# Shaping a minibinder against a Flavobacterium glycosyltransferase

Our target was a GT2 family glycosyltransferase from Flavobacterium. The site we will look at lay along a mostly helical stretch near its C-terminus, with a few loop residues alongside.

Here is the target: MLKYSIIICSYNRFELLVETIDSVLSVLQNRQDSEILIIDNKSTDLTSSLKTKYSFDKTVKYFLETKQGLSHARNRGMEEASGEILVYLDDDVELKSDYFEVLDSILIDDSISAVGGKVLPFNVSIPSWLPEKYFYLVSVFSPSEQPQIVKYLMGANFIVRKSIAEKIGGFDVRLGRNGNKLAGGEEIDFLNRIHSINSIVFYSPKLIVYHKINDKLNINYVLTYSKELGKSERIIDTTISTGKVRTKKMKSVLAVVLHFFLIKVLKNEKKKVHLKIMNEYGKGYLE

And here is the starting design, a minibinder of 92 residues: MDLKIVIKDGVIEVYDEDDKLIARLQDDGKVLDDPDDPEEVKIVKGLLKIFVPILSKLAKEKGKPFRDRFDSDSIVSAEQLAEKMILLIEYV

Folding the sequences together gives this model.
């Protein structure tokens, strides 16, 4: 039985995907216990050529998932995986060279059900107008310099024991990116279900990926994604977890009202952006 | 125009730059409207008329008394008001 199944889901990002696969192969170079699963989510670019590009390397396997959606692709990867441990990586990352050595050292502890680490910018700086609390909106995640038990991990660097993923039933296909549509909430929902069985989710600051986020470093992307996250939380609260809908609706109304009154009198750019993000998230939740 | 907003003992008072009292919001949420108020004062009064009842209701539902969390010595600028309102939304 293999130890690691590295699952990379992709839609119409052939060049980035190839760079990611090559990064993983270079870091796995001497390992005999791992496989790479490429899950093509019905791409229309050159992604299908990867079916044959790595045909000489038994480590690399290609699968076409015709049901559009990131959660469909991730579930296909879980189904096809032969490894004991699922390693979910985005299709636009570079791994730190010691990634699997660090991962091995963490997972000696059998009580750890899921693990993740830092997701840092690849060769770019985050703009000064974005408040640090919102770096997750541009797919940056560095909550601590200390290893610790956490409630949240970022999906670009997300590891789970296959037995745990099967026990909780995989990703909810109503959540996550679908084609070109921004959407979220799939990791939050998945992790909530891990927490509901009292399993440990661990963060290590030494487990590092570098994310190629140039296309996310603009206000239009940040606000659009904020709105979609609001919609996703509403779905979770009303159809999946039946959460605190009334309270969150009222908070969403307050966020919209606060923005309406104060946006033109504020001068600090970070505070304006904070208010704009709350406004868009609130609008999403109220749809 | 910079406004001084003082919140104490469940009473909200708004002062202009010359320390003149131009608005007072009492425990019952009443605000004294003045047609001669500058636009910035009208904006602040409108915001408070909407926010105070809603935040008070949410705080009661959470068992977190609104008056205990809303009472502060002063809010001296629009930036500080925005910061306080954001914290109150997150609190409740």
């Amino acid at each position: 039985m293999l130890k690691y199944s590295i699952i990379i889901c992709s839609y119409n990002r052939f060049e980035l995907l190839v760079e990611t696969i090559d990064s993983v192969l270079s870091v796995l170079q001497n390992r005999q216990d791992s496989e790479i699963l490429i899950i093509d989510n019905k791409s229309t670019d050159l992604t299908s050529s990867l079916k044959t590009k790595y045909s000489f390397d038994k480590t690399v396997k290609y699968f076409l998932e015709t049901k559009q959606g990131l959660s469909h692709a991730r579930n296909r990867g879980m189904e096809e995986a032969s490894g004991e441990i699922l390693v979910y990586l985005d299709d636009d990352v570079e791994l730190k060279s010691d990634y699997f050595e660090v991962l091995d050292s963490i997972l000696i502890d059998d009580s750890i059900s899921a693990v993740g680490g830092k997701v840092l910018p690849f060769n770019v700086s985050i703009p000064s107008w974005l408040p640090e609390k919102y770096f997750y909106l541009v797919s940056v995640f560095s909550p601590s310099e200390q290893p610790q038990i956490v409630k949240y991990l970022m999906g670009a660097n997300f590891i789970v024991r296959k037995s745990i993923a099967e026990k909780i039933g995989g990703f909810d296909v109503r959540l996550g990116r679908n084609g070109n549509k921004l959407a979220g909430g799939e990791e939050i929902d998945f992790l909530n279900r891990i927490h509901s069985i009292n399993s440990i989710v661990f963060y290590s600051p030494k487990l590092i990926v570098y994310h190629k986020i140039n296309d996310k470093l603009n206000i239009n992307y940040v606000l659009t994604y904020s709105k979609e996250l609001g919609k996703s939380e509403r779905i979770i609260d009303t159809t999946i977890s039946t959460g605190k809908v009334r309270t969150k609706k009222m908070k969403s109304v307050l966020a919209v009202v606060l923005h309406f009154f104060l946006i033109k009198v504020l001068k600090n750019e970070k505070k304006k952006v904070h208010l704009k993000i709350m406004n868009e998230y609130g609008k999403g939740y109220l749809e | 125009m910079d406004l001084k907003i003082v919140i104490k003992d469940g009473v909200i008072e708004v002062y202009d730059e010359d320390d003149k009292l131009i608005a007072r919001l009492q425990d019952d949420g009443k605000v004294l409207d003045d047609p001669d108020d500058p636009e910035e004062v009208k904006i602040v009064k409108g915001l408070l008329k909407i926010f105070v009842p809603i935040l008070s209701k949410l705080a009661k539902e959470k068992g977190k008394p609104f008056r205990d969390r809303f009472d502060s010595d002063s809010i001296v600028s629009a930036e500080q008001l925005a910061e306080k309102m954001i914290l109150l939304i997150e609190y409740v």

Every structure here was predicted, and every verdict on binding was computed from those structures rather than measured. Each variant was built on the best design so far, which I will call the baseline, and compared with it. Residues numbered up to 92 are the binder's, and those with three digits are the target's. At the outset, the binder could not be placed reliably on the target.

## 1. L47F/I86M/I89V/E90A

When L47F/I86M/I89V/E90A was introduced, what we saw was looser predicted binding. Position 47 sat in the binder's first helix and the other three in its second. With no trustworthy placement before or after, there were no contacts to explain the decline, and the starting design remained the baseline.

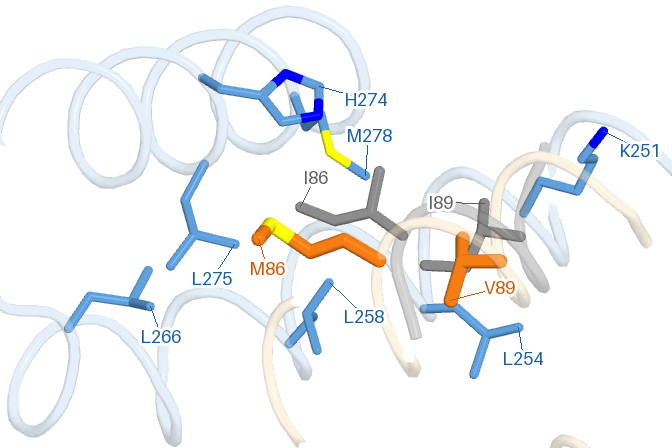
I86M and I89V, with old side chains in gray and new ones in orange, near target residues in blue, including L254, L258, L266 and L275. Each close-up shows one of several predicted models, with close polar atoms joined by dashes; the description keeps to bonds found in a majority of the models.

## 2. I50F

Basically, I50F left predicted binding where it was. An aromatic ring replaced a branched side chain in the first helix, but the binder's position stayed uncertain, and the mutation was not kept.

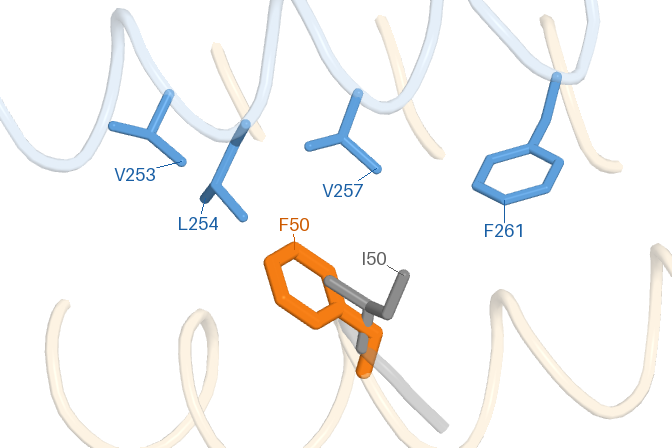
I50F with target residues V253, L254, V257 and F261.

## 3. L47A/I50V/K57A/E79A

The L47A/I50V/K57A/E79A variant was predicted to associate less readily than the baseline. It shortened three side chains in the first helix and one in the second, removing two charges along the way. Again the complex was too uncertain to tell us why, and the baseline stood.

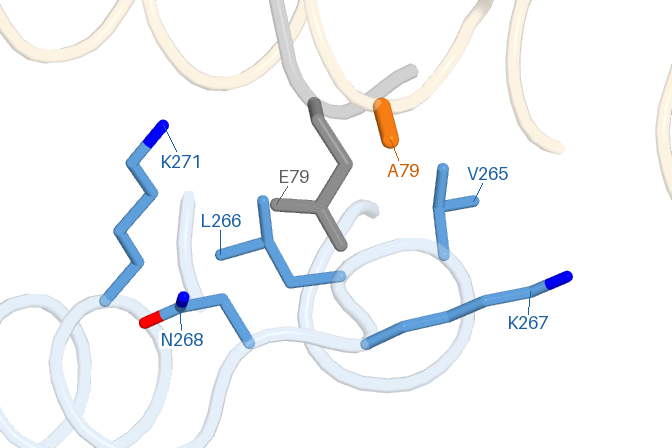
E79A with target residues V265, L266, K267, N268 and K271.

## 4. E90D

With E90D, what we saw was steady predicted binding. In the model, this shorter acid on the second helix formed a salt bridge with the target's K133, whereas the baseline had offered no reliable contacts. The pairing made chemical sense but brought no clear gain, so E90 stayed.

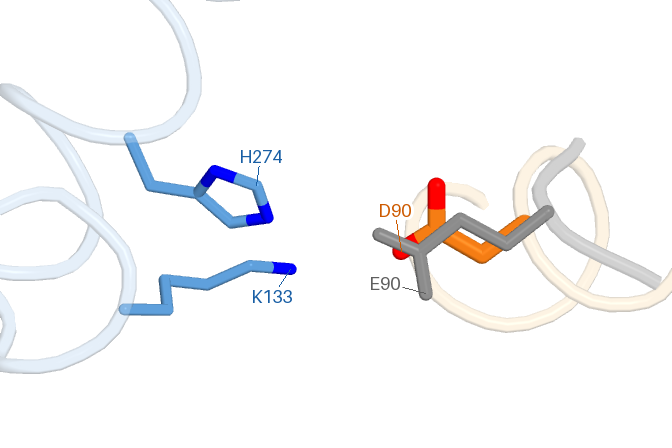
E90D with target residues K133 and H274.

## 5. I89Y

Basically, I89Y pushed predicted binding upward. Where the isoleucine design had no settled position, the tyrosine, near the end of the second helix, lay against the target's K251, L254, A255, L258 and M278, and its backbone made a hydrogen bond to K251. A broad ring probably covered this largely nonpolar patch well enough to anchor the binder. This variant became the baseline.

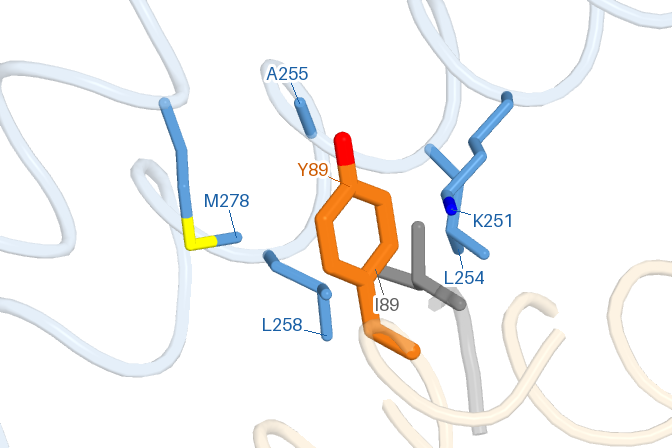
I89Y with target residues K251, L254, A255, L258 and M278.

## 6. Y89F

The Y89F variant was expected to associate less readily than the new baseline. Phenylalanine touched the same target residues, but the hydrogen bond to K251 disappeared. Since that bond came from the binder's backbone, the tyrosine hydroxyl may have helped indirectly, perhaps by influencing how the residue sat. Y89 was retained.

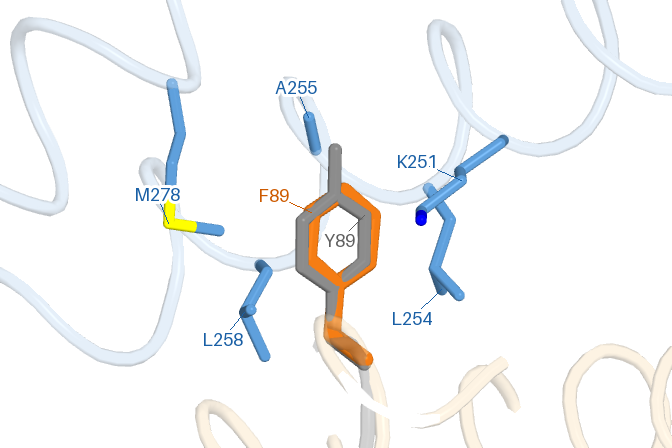
Y89F with target residues K251, L254, A255, L258 and M278.

## 7. L55M/L58N/E79T/E90M

When L55M/L58N/E79T/E90M went in, we saw far looser predicted binding. In the baseline's first helix, L55 had rested on the target's L254, and L58 on M250 and K251. In the second, E79 had touched L266 and hydrogen-bonded to the backbone of K267, while E90 had made a salt bridge with K133 and a hydrogen bond with H274.

The variant could no longer be placed with confidence and was dropped. Losing two acids and making a nonpolar contact polar could all have contributed, but we cannot single out one mutation.

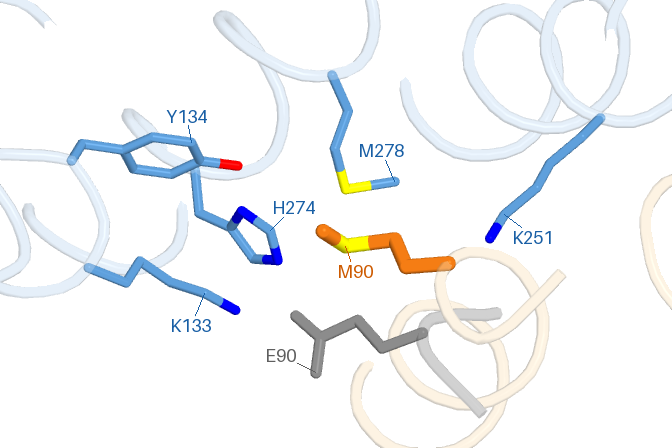
E90M, with the variant laid onto the earlier design's pose, near target residues including K133 and H274.

## 8. F51A

Basically, F51A pushed predicted binding sharply upward. The phenylalanine, in the first helix, had leaned on the target's L254; alanine only grazed L254, V257 and L258. Elsewhere, the binder's I43 gained a contact with K264.

Why would a smaller residue help? One reading is that the ring had crowded the interface, and removing it let the helices settle together. F51A joined I89Y in the baseline.

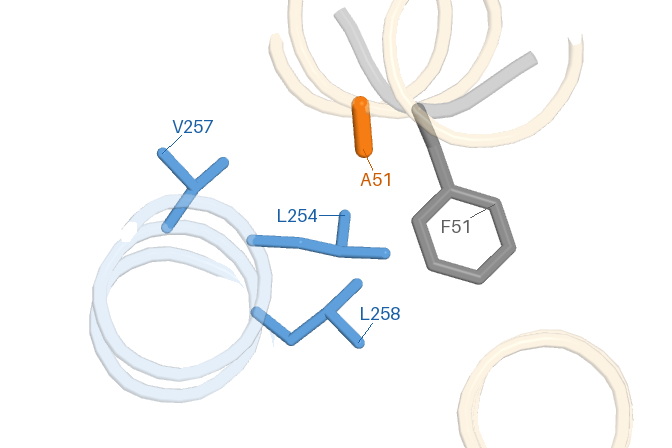
F51A with target residues L254, V257 and L258.

## 9. S74E

The S74E variant was predicted to associate about as readily as the baseline. Neither residue at this loop position made lasting contact with the target, so the added charge presumably had no partner there. The baseline was unchanged.

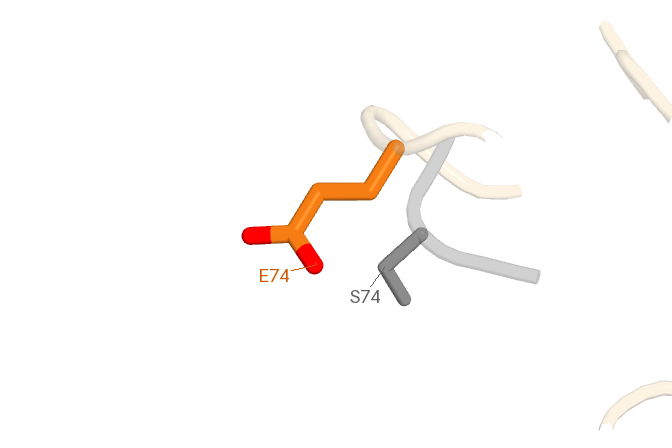
S74E, with no target residue close enough to be drawn.

## 10. I12V/A23F/I43F/I50S

With I12V/A23F/I43F/I50S, what we saw was tighter predicted binding. Positions 12 and 23, in the second and third strands, had no consistent target contact before or after. In the first helix, I43 had touched the target's F261, K264 and V265, and F43 kept F261 and V265. I50 had rested on V257 and F261, which serine only brushed, and the binder's I54 gained a contact with M250.

An aromatic partner for F261 may have helped, as may less bulk at position 50, but neither was tested alone. All four mutations were carried forward.

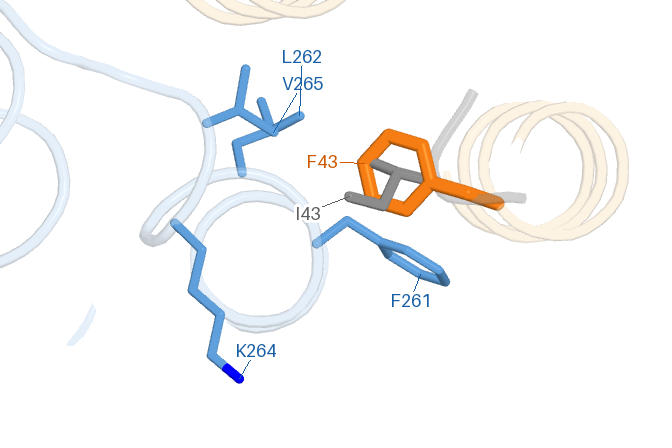
I43F with target residues F261, L262, K264 and V265.

## 11. D33E

Basically, D33E pushed predicted binding downward. Neither acid at this loop position engaged the target steadily, and the binder's I86 even gained a contact with L262. The contacts did not explain the loss, and D33 stayed.

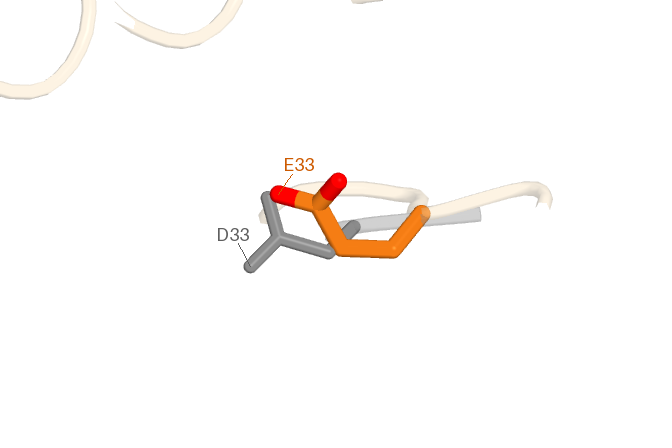
D33E, with no target residue near enough to appear.

## 12. F70Q

The F70Q variant was predicted to associate far less readily than the baseline. This loop position had no stable target contact in either form, yet the interface shifted. The binder's F43 lost V265, I86 lost L266, and K62 moved away from the like-charged K251. Meanwhile M85 reached L262, and E79 hydrogen-bonded to the backbone of N268.

Perhaps F70 supported the binder's own fold in a way that polar glutamine could not, though that is an inference. The mutation was discarded.

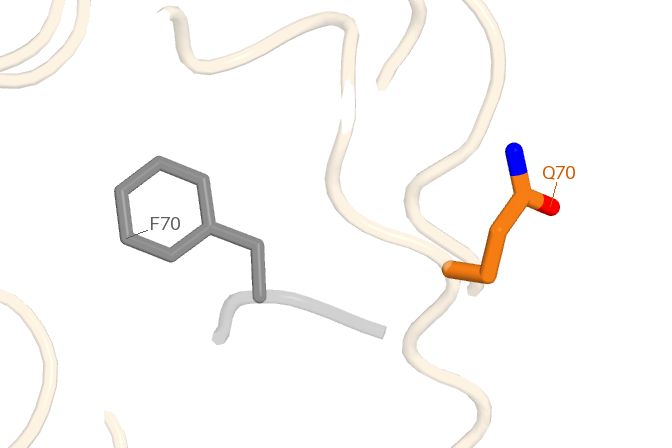
F70Q, with the old binder laid onto the new pose and no target residue close enough to be drawn.

## 13. I54Y/L58T/K62R/A82S

When I54Y/L58T/K62R/A82S was introduced, we saw much looser predicted binding. In the first helix, Y54 kept the target's L254 but traded M250 for V253. T58 only skimmed T247, M250 and K251, where leucine had fitted closely, and R62 reached T247 while still holding a positive charge near K251. In the second helix, S82 kept L262 but lost L266.

Elsewhere, the binder's S50 gained F261, E61 gained M250, A78 lost V265, and I86 exchanged L266 for L262. Polar residues at nonpolar contacts plausibly cost more than the new contacts returned, although the four effects were inseparable. None of these mutations was kept.

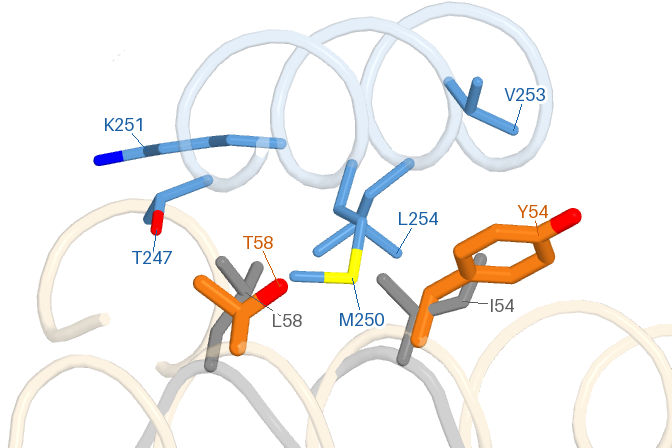
I54Y and L58T with target residues T247, M250, K251, V253 and L254.

## 14. L87D

Basically, L87D moved predicted binding downward. Neither side chain made persistent contact with the target, so the contacts gave no explanation. Aspartate is a poor helix former and may have unsettled the second helix close to Y89. The leucine stayed.

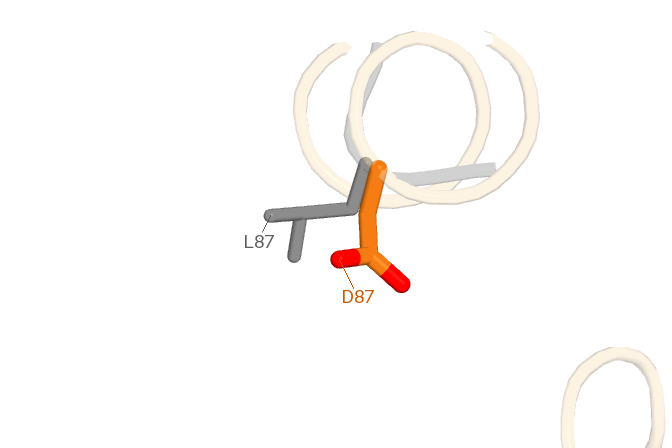
L87D, with no target residue within drawing distance.

## 15. L47N

The L47N variant was computed to associate much less readily than the baseline. From the first helix, asparagine still touched the target's F261 and L262, just as leucine had. Elsewhere, the binder's E79 gained L266 and a hydrogen bond to the backbone of K267, I86 lost L266, and K62 drew away from K251.

Notice that keeping the same neighbours was not enough. An amide pressed against nonpolar side chains gives up hydrogen bonds to water without replacing them, which was probably the cost here. L47 was retained.

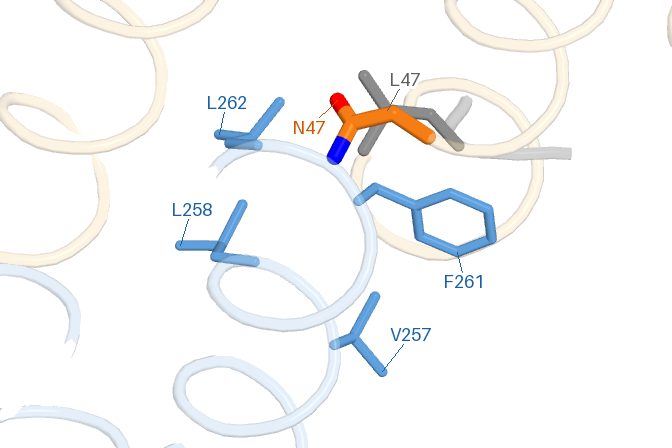
L47N with target residues V257, L258, F261 and L262.

## 16. L55I/M85V/Y89V/E90P

With L55I/M85V/Y89V/E90P, what we saw was far looser predicted binding. Previously, L55 had met the target's L254, M85 had met L258, Y89 had covered the patch around A255, and E90 had paired with K133 and H274. Afterward, the binder had no dependable placement. Losing the ring and the acid, while adding a proline and two valines that helices tend to disfavor, offered several possible causes. The baseline stood.

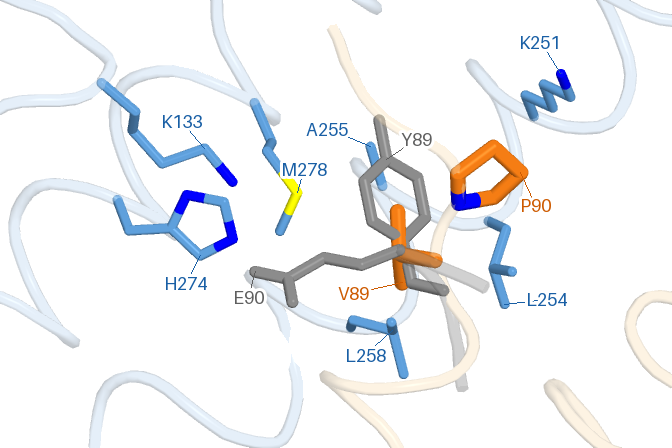
Y89V and E90P with target residues including K133, K251, L258 and H274.

## 17. I22V

The I22V variant was predicted to associate less readily than the baseline. This third-strand position had no regular target contact with either residue, and the binder's I86 picked up L262. Those contacts did not account for the decline, and the mutation was left behind.

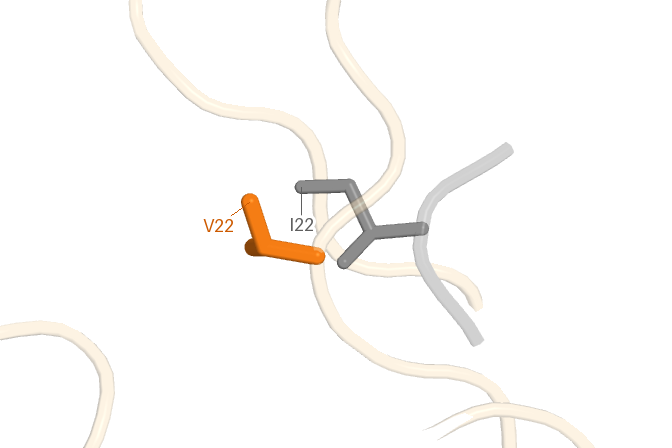
I22V, with no target residue close enough to be shown.

## The best design and what the target favored

The best design was variant 10, which carried I12V/A23F/I43F/I50S/F51A/I89Y relative to the start. Its predicted binding was far better than the starting design's, and its interface was modelled with confidence.

Here is its sequence: MDLKIVIKDGVVEVYDEDDKLIFRLQDDGKVLDDPDDPEEVKFVKGLLKSAVPILSKLAKEKGKPFRDRFDSDSIVSAEQLAEKMILLYEYV

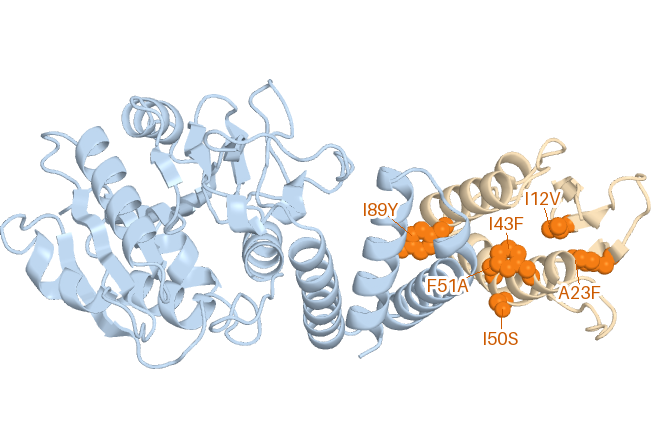
The whole final complex, with the target in pale blue, the binder in pale orange and the side chains that differ from the start as orange spheres.

So what did the predictions favor? They favored two binder helices presenting a mostly nonpolar face to the target. The clearest evidence, from single mutations, supported tyrosine at 89 against the patch around L254, L258 and M278, a small residue at 51, and a nonpolar residue such as leucine at 47 against F261 and L262.

The other preferences rested mainly on modelled contacts and combined mutations. The binder's aromatic F43 met F261 and V265, while nonpolar I54, L55 and L58 covered the region around M250 and L254. On the second helix, small A78 and A82 and larger M85 and I86 continued that face. Acids supplied the polar contacts: E61 with the target's T247, E83 with K271, and E90 with K133 and H274.

The predictions argued against a bulky ring at 51, a polar amide at 47 and even phenylalanine in place of Y89, and less directly against polar residues at 58 and 82. They also favored leaving I22, D33, L87 and especially F70 as they were, although none of these made steady contact with the target.